The starting design is an antibody Fv that sits across strands, a loop and a short helix of its target, a restriction endonuclease domain-containing protein from unclassified Gemmatimonadota. All structures and binding effects described here are computed rather than measured, and may be mistaken.

Target sequence: MAGMRWARLQEDVDCKLRRGAWYRVTHVAGLEAIVDVNRRPLAVPSYVIEIVSTPPHTWTVVPQRHGGARLAAELGPRYGVCPSCRHRARLEERARAMTCTRCKGRFDIAWDEDYLGDG

Starting design: VH: EVQLVESGGGLVQPGGSLRLSCAASGFPFSAYTMNWVRQAPGKGLEWVGEIQQEVESYTTHYAESVKGRFTISRDDSKNSLYLQMNSLKTEDTAVYYCARLIAAGHIFNPFKYFIDPWGQGTTVTVSS VL: DIVMTQTPLSLSVTPGQPASISCKSSQSLVKYKDENHLNWVLQKPGQSPQRLIYEASNRDSGVPDRFSGSGSGTDFTLKISRVEAEDVGVYYCMQTLGRLTFGQGTKLEIK

Predicted complex (target, then binder):
């Protein structure tokens, strides 16, 4: 179990983890995990995050009901979060993939993933 | 092994000052919110205050009974938590514990989970 | 702040008999995924507090099964099915939903 891991919020909580963003996990215990937030560690309860063992490589599609009015005006009714650099971007509505203007990586868009959906 | 060890307690006169330290080991100290909790002789537990992680900009919160007189700080490079106590009163007489909080977030939308472990305590006596 | 009220404040129990401690909060402690932000801690004589129960009903590692927690929302109970000599000490309920607050404590003694 010594492989690299990544975490993304799975509950709509107000904290320093950006909704839709993936963070490196540096430690996992049963009730908590430690994630790397811009080179600073943050312990979070395990139930608020999902953890994967494969490097994330798709844009998370975040509905604006979780992002607030300012982001809705800037980015539209839903927006993408880069799996590599966590940049928030307008989604190209008919695209299967999109290039991040910040890190220049090209990733598929997870259109079918009901991220932070009901339930 | 996870450990928290408090030190710096002692006898001080009312109006005086004292600085408590808490040395942490066995866990990534900088990842956690840290707390001070006190217990007056023969009394129950009372929360004193907290200091959050660097990612939360080291935000502090205090019980009303100590606000303005006590200051919590931390040095993540030394795995140490501090409590500076000024303008001490006799009612500040207590055993002071440091304790780790598993949580992050703000008062209005917390996801605080639990507090564990606790240190052994250091005794502060404020008397004339 | 959330006010935590414990009853009784003192309890004297014959060994082998049950004990029950009540904790009431001034507001609901339920948040995220129906989690109750309620813990029980024990402070044995001369020791620092140690957690017994987290999330109202889950025993911490190493806690004997004669301890059980129940309740939800604002009303919580800690039960000891058969009190033993090593159970003496002061029991506190503690909430972690907001700023940490504690019940007044219940001193358990053997008579």
């Amino acid at each position: 179990m010594a492989g690299m891991r990544w975490a993304r919020l799975q509950e709509d909580v107000d904290c320093k983890l950006r909704r839709g963003a993936w963070y490196r996990v540096t430690h996992v215990a049963g009730l908590e995990a430690i994630v790397d937030v811009n080179r600073r560690p943050l312990a979070v309860p395990s139930y608020v995050i999902e953890i994967v063992s494969t490097p994330p490589h798709t844009w998370t599609v975040v509905p604006q009901r979780h992002g607030g009015a300012r982001l809705a005006a800037e980015l539209g009714p839903r927006y993408g979060v880069c799996p590599s650099c966590r940049h928030r971007a307008r989604l190209e509505e008919r695209a299967r993939a999109m290039t991040c203007t910040r890190c220049k990586g090209r990733f598929d868009i997870a259109w079918d993933e009901d991220y932070l959906g009901d339930g | 092994e996870v450990q928290l060890v408090e030190s710096g307690g002692g006898l001080v006169q009312p109006g005086g000052s004292l600085r408590l330290s808490c040395a942490a080991s066995g866990f990534p100290f900088s990842a956690y919110t840290m707390n001070w909790v006190r217990q007056a002789p023969g009394k129950g537990l009372e929360w004193v205050g907290e200091i959050q992680q660097e990612v939360e900009s080291y935000t502090t919160h205090y019980a009303e009974s100590v606000k303005g007189r006590f200051t919590i700080s931390r040095d993540d490079s030394k795995n140490s938590l501090y409590l500076q106590m000024n303008s001490l009163k006799t009612e500040d007489t207590a055993v002071y514990y440091c304790a780790r909080l598993i949580a992050a977030g703000h008062i209005f939308n917390p996801f605080k989970y639990f507090i564990d472990p606790w240190g052994q305590g250091t005794t502060v006596t404020v008397s004339s | 702040d959330i006010v935590m009220t414990q009853t009784p404040l003192s309890l004297s129990v014959t060994p082998g008999q049950p004990a029950s401690i009540s904790c009431k909060s001034s507001q609901s402690l339920v948040k995220y995924k129906d989690e109750n932000h309620l813990n029980w801690v024990l402070q044995k004589p001369g020791q620092s507090p140690q957690r017994l129960i987290y999330e109202a009903s889950n025993r911490d590692s190493g806690v004997p099964d004669r301890f059980s927690g129940s309740g939800s929302g604002t009303d919580f109970t800690l039960k000891i099915s058969r009190v033993e000599a090593e159970d003496v000490g002061v029991y506190y309920c503690m909430q972690t939903l907001g700023r940490l607050t504690f019940g007044q404590g219940t001193k358990l003694e053997i008579k």

Residues are numbered sequentially along each chain. Heavy-chain CDR-H1 lies against the target's strands at E32, I34, P41 and A43, while CDR-H2 reaches target K16, V37, R40 and L42. CDR-H3 covers a largely nonpolar surface that includes target V13, L31, P45, Y47 and V48. The light chain shares part of that surface and adds a salt bridge to target E11.

The first variant combines heavy-chain V55A+I102N. V55, in CDR-H2, rests against target K16, V37 and L42, and I102, in CDR-H3, against target E32. Predicted affinity is far lower than for the starting design. No reliable pose emerges, and although both substitutions remove nonpolar surface, this variant cannot apportion the loss between them.

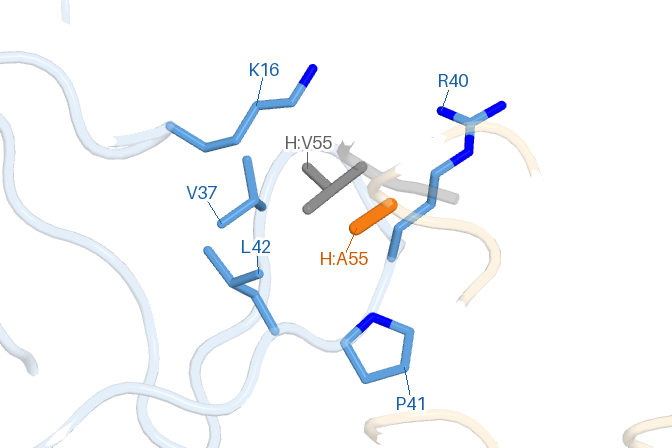
Heavy-chain V55A, with the old side chain in gray, the new one in orange, and target K16, V37, R40, P41 and L42 in blue. Only one of the repeated predictions is pictured each time, with dashes for its possible hydrogen bonds; a bond that most other predictions lack is treated as absent in the text.

Heavy-chain V55A is next made alone, shortening the side chain that meets target K16, V37 and L42. The variant is disfavored by the calculation. Alanine retains only L42, and heavy-chain Y113 loses target Y47. Valine's branches probably span a nonpolar patch too wide for a methyl group. The milder loss here suggests that I102N added to the penalty of the pair.

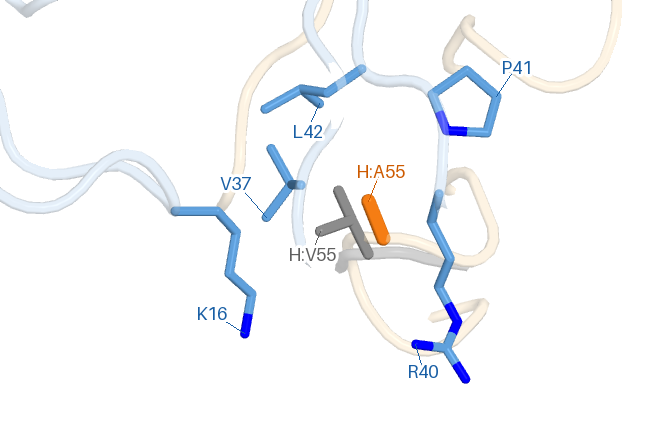
Heavy-chain V55A beside target K16, V37 and L42.

Heavy-chain Q53S replaces a CDR-H2 glutamine that only grazes target P41, L42 and A43. This variant is expected to be a much stronger binder and becomes the running best. Serine itself makes little contact, but heavy-chain V55 now reaches target R40 and heavy-chain E56 reaches target L42, while light-chain E35 leaves target Y47. The smaller residue may let its loop settle closer to the strand.

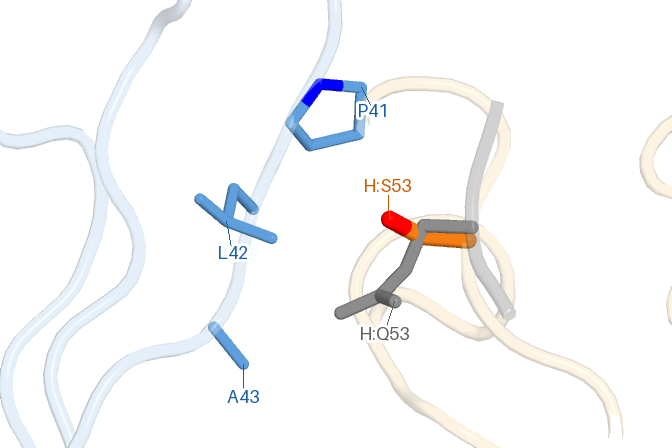
Heavy-chain Q53S near target P41, L42 and A43.

In the running best, heavy-chain G105 of CDR-H3 forms a backbone hydrogen bond with target D14. With G105F, predicted affinity is lower. The bond disappears, the ring merely brushes target P45, Y47 and V48, and heavy-chain I102 loses target E32, A43 and V44. Light-chain Y32 gains a hydrogen bond to target E11, but the bulky ring appears to displace CDR-H3.

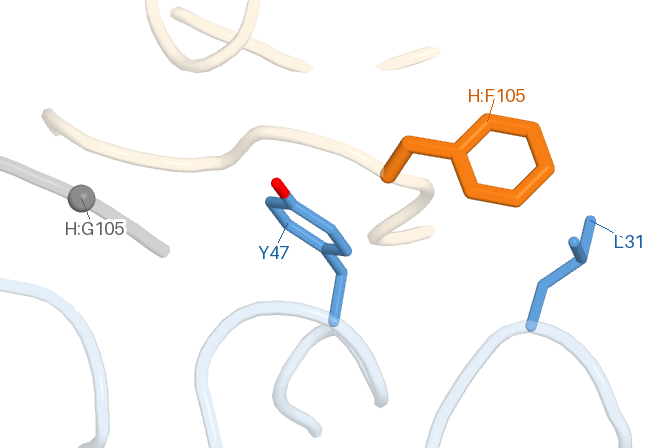
Heavy-chain G105F with target L31 and Y47, the old binder laid onto the new pose.

Heavy-chain Y32M changes a CDR-H1 tyrosine that hydrogen-bonds to target E32 and lies against target E32, I34 and A43. The calculation strongly disfavors it and cannot place the antibody with confidence. Methionine offers neither a hydroxyl for the carboxylate nor a flat ring for the strand surface, and either loss could matter.

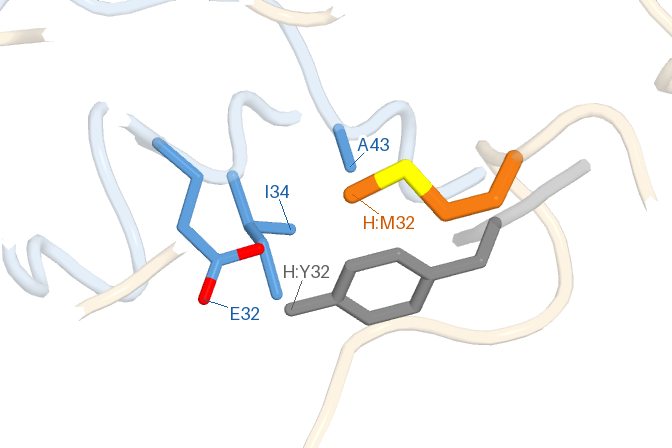
Heavy-chain Y32M laid onto the earlier pose, with target E32, I34 and A43.

The next variant is heavy-chain P28Y + light-chain Y54L. The proline, in CDR-H1, touches target I34, and the framework tyrosine touches target L31. A much weaker binder is expected. Heavy-chain Y28 keeps target I34 and adds H27, but light-chain L54 has no stable contact. The pose shifts, and heavy-chain E56, I102 and F111 lose target L42, A43 and Y47, respectively. Either substitution could be responsible.

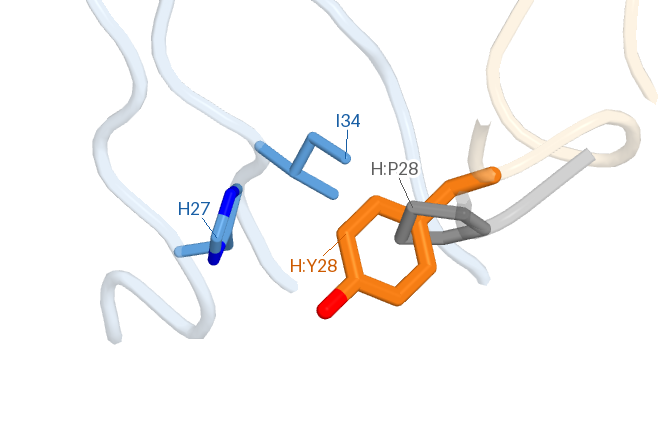
Heavy-chain P28Y beside target H27 and I34.

Heavy-chain A31L+E56Q alters CDR-H1 and CDR-H2 together. A31 nestles among target I34, P41 and L42 and shares a backbone hydrogen bond with target A43, while heavy-chain E56 touches target L42. Predicted affinity is much lower, and the binding mode is uncertain. Leucine may be too large to let the backbones meet, although E56Q could also contribute.

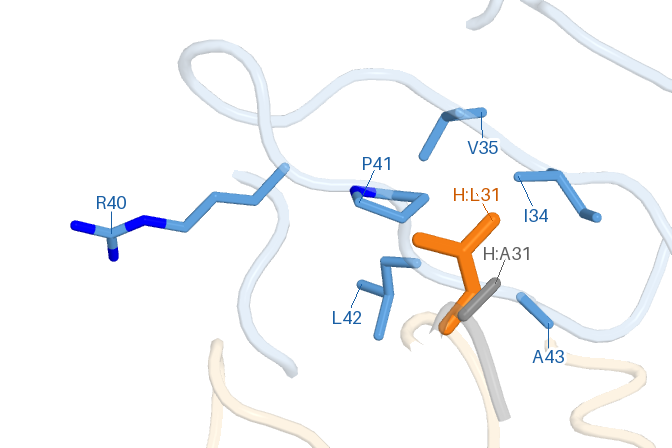
Heavy-chain A31L laid onto the earlier pose, among target I34, P41, L42 and A43.

Heavy-chain G105V places a smaller residue than phenylalanine at the glycine that bonds to the backbone of target D14. It is expected to be a weaker binder than the running best. Valine skims target D14 and C15 without the hydrogen bond, and heavy-chain I102 loses target A43, though light-chain E35 regains target Y47. Both replacements suggest that the loop needs glycine's small size or backbone freedom here.

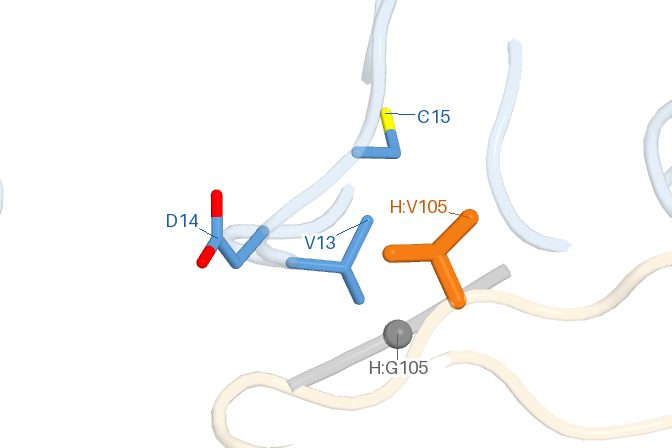
Heavy-chain G105V near target V13, D14 and C15.

Heavy-chain A31F+Y113P replaces both the alanine enclosed by target I34, P41 and L42 and a CDR-H3 tyrosine lying on target L31 and P45. The pair is heavily disfavored by the calculation, which yields no dependable pose. Phenylalanine could crowd the strand, while proline removes an aromatic surface and restricts the loop, but their effects cannot be separated.

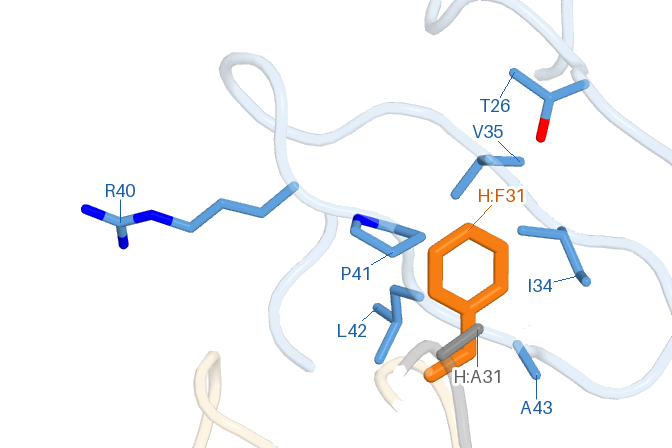
Heavy-chain A31F laid onto the earlier pose, among target I34, P41, L42 and A43.

Heavy-chain P110G + light-chain E35Y changes residues in CDR-H3 and CDR-L1, neither in steady contact with the target. Predicted affinity is higher, and both substitutions join Q53S in the running best. Light-chain Y35 lies against target Y47, heavy-chain G110 still has no stable contact, and heavy-chain A104 gains target C15. Aromatic contact is a plausible cause, but so is a loop freed from proline's constraint.

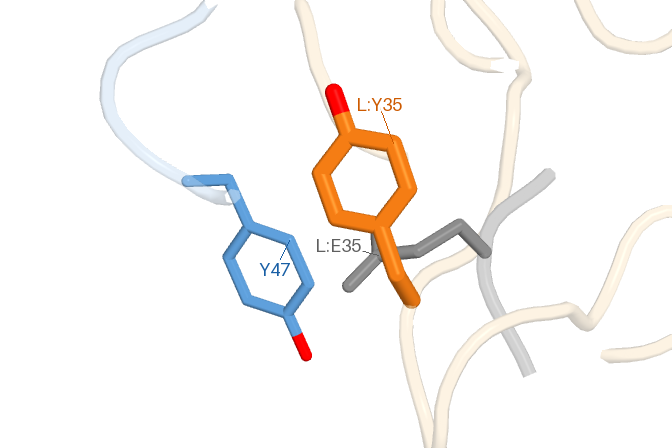
Light-chain E35Y beside target Y47.

Heavy-chain F111Y adds a hydroxyl to a CDR-H3 ring that contacts target V13, P45, Y47 and V48. Predicted affinity is essentially unchanged, so phenylalanine stays. Tyrosine keeps only V13 and Y47, heavy-chain A104 trades target C15 for V48, and heavy-chain Y32 sits less closely against target E32. The site seems to accept either ring, with no net benefit from the hydroxyl.

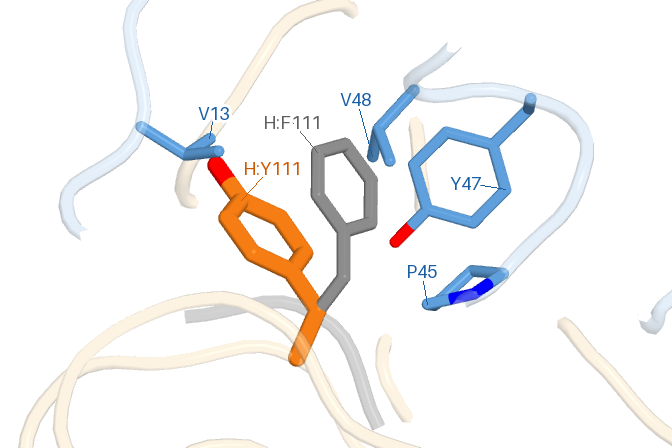
Heavy-chain F111Y among target V13, P45, Y47 and V48.

Heavy-chain A103G removes the methyl group of a CDR-H3 residue in marginal contact with target A43 and P45. The variant is favored by the calculation and becomes the running best. Glycine's own contacts remain marginal, but its neighbors rearrange. Heavy-chain H106 meets target D14, heavy-chain N109 forms a backbone hydrogen bond with that aspartate, and heavy-chain Y113 bonds to target S46. Heavy-chain I102 and A104 lose target P45, and the latter also loses C15. Added flexibility probably lets the loop exchange some nonpolar contact for hydrogen bonds.

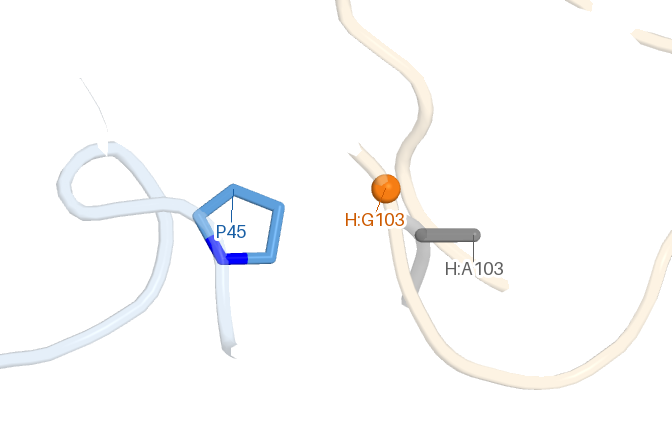
Heavy-chain A103G near target P45.

Heavy-chain N109V replaces the asparagine whose backbone now pairs with target D14. The result is expected to be a weaker binder. Valine has no stable contact, heavy-chain H106 leaves target D14, and heavy-chain Y113 loses its hydrogen bonds to target S46 and Y47, although heavy-chain I102 gains target A43, V44 and P45. Because the bond to D14 came from the backbone, the branched side chain probably acts by changing the loop's shape.

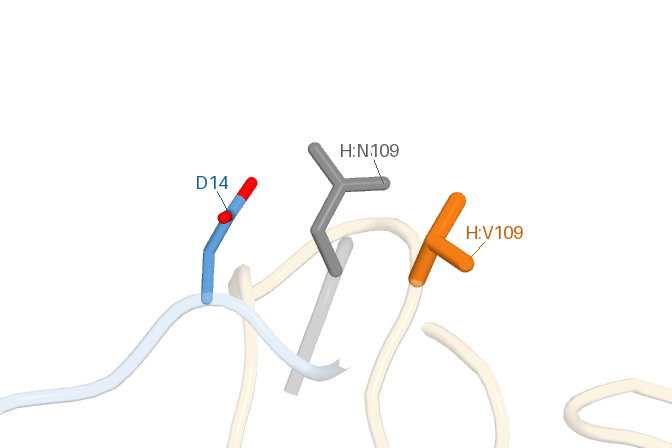
Heavy-chain N109V near target D14.

Heavy-chain V55A is now made in the running best, where valine touches target R40 as well as K16, V37 and L42. Predicted affinity is lower. Alanine keeps R40 and L42 only, and the hydrogen bonds from heavy-chain N109 to target D14 and heavy-chain Y113 to target S46 vanish. Heavy-chain E56 picks up target K16, but this apparently cannot replace valine's reach across the patch.

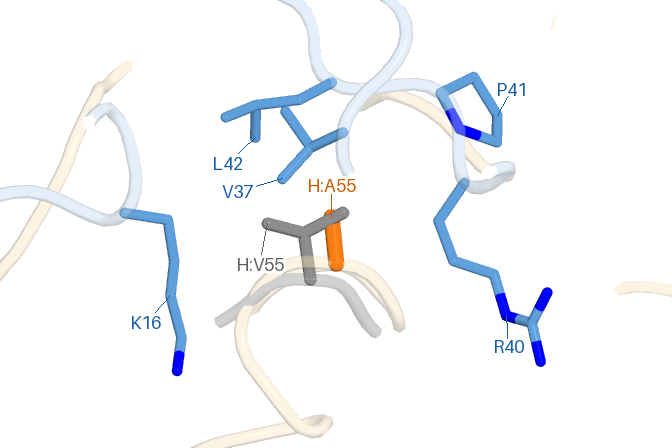
Heavy-chain V55A with target K16, V37, R40 and L42.

Heavy-chain A104V enlarges a CDR-H3 residue that lightly touches target A43, V44 and P45. The calculation shows no clear preference, and the running best keeps alanine. Valine fits against target C15, L42, V44 and P45 without disturbing the rest of the interface. The contacts do not explain why this closer fit brings no gain.

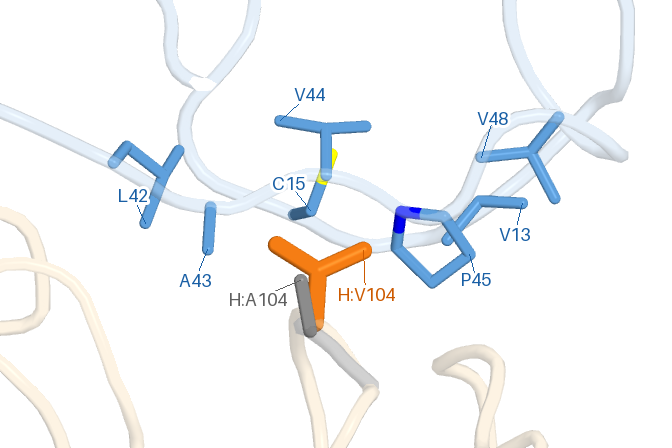
Heavy-chain A104V among target C15, L42, V44 and P45.

Heavy-chain I102G removes the side chain that lies against target E32. Predicted affinity is far lower. Glycine makes no lasting contact, heavy-chain H106 loses target D14, and heavy-chain Y113 hydrogen-bonds to target E32 instead of S46 and Y47, while heavy-chain F111 gains target V13. Isoleucine's nonpolar bulk may brace CDR-H3, a reading that also fits the earlier variant containing I102N.

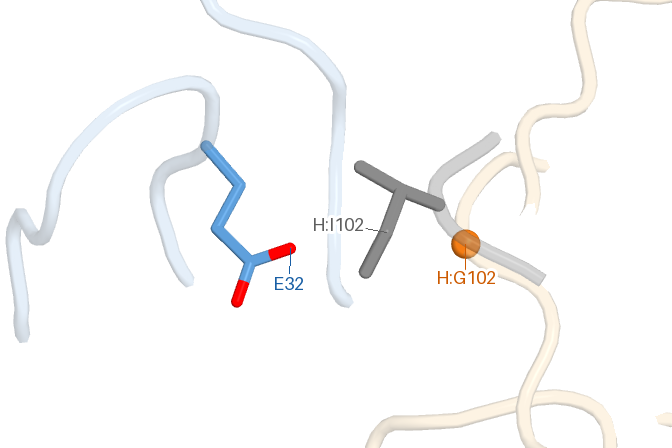
Heavy-chain I102G beside target E32.

The best design overall carries heavy-chain Q53S+A103G+P110G and light-chain E35Y. Its interface is modelled with confidence, and it is expected to be a much stronger binder than the starting design.

Final design: VH: EVQLVESGGGLVQPGGSLRLSCAASGFPFSAYTMNWVRQAPGKGLEWVGEIQSEVESYTTHYAESVKGRFTISRDDSKNSLYLQMNSLKTEDTAVYYCARLIGAGHIFNGFKYFIDPWGQGTTVTVSS VL: DIVMTQTPLSLSVTPGQPASISCKSSQSLVKYKDYNHLNWVLQKPGQSPQRLIYEASNRDSGVPDRFSGSGSGTDFTLKISRVEAEDVGVYYCMQTLGRLTFGQGTKLEIK

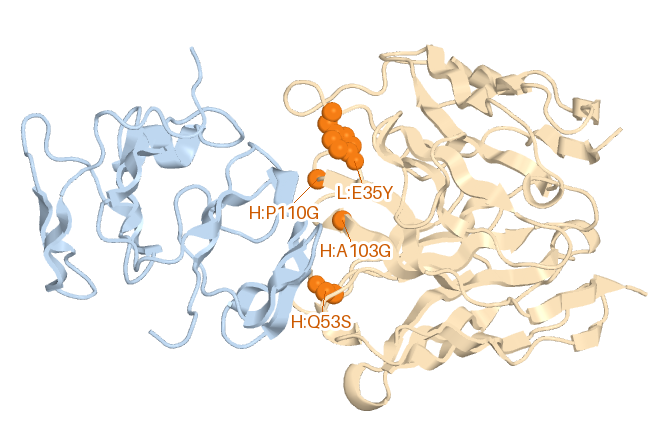
The final complex, with the target in pale blue, the binder in pale orange and side chains that differ from the start as orange spheres.

Along the target's strands, the predictions favor a close fit. Heavy-chain position 32 prefers tyrosine, which offers target E32 a ring and a hydrogen bond, and heavy-chain 55 prefers a branched nonpolar side chain spanning target K16, V37, R40 and L42. A small serine at heavy-chain 53 gives the largest predicted gain, apparently by making room. Alanine at heavy-chain 31 suits the backbone pairing with target A43, although larger residues appear only in double substitutions. The salt bridges from heavy-chain E54 to target R40 and light-chain K33 to target E11 persist, but their contribution is untested.

Around target L31, P45, Y47 and V48, the favored design presents aromatic rings: heavy-chain F111 (where tyrosine serves about as well), Y113 and F114, and light-chain Y35 and Y54. Within CDR-H3, the predictions favor bulky isoleucine at 102, glycines at 103 and 105, and asparagine at 109, a combination that seems to bring the loop's backbone against target D14. They argue against trimming heavy-chain V55 or I102, replacing heavy-chain Y32 with a flexible nonpolar residue, adding bulk at heavy-chain 105 or placing valine at heavy-chain 109. Extra contact alone does not ensure higher predicted affinity, and a residue that scarcely meets the target can matter through the way it positions its neighbors.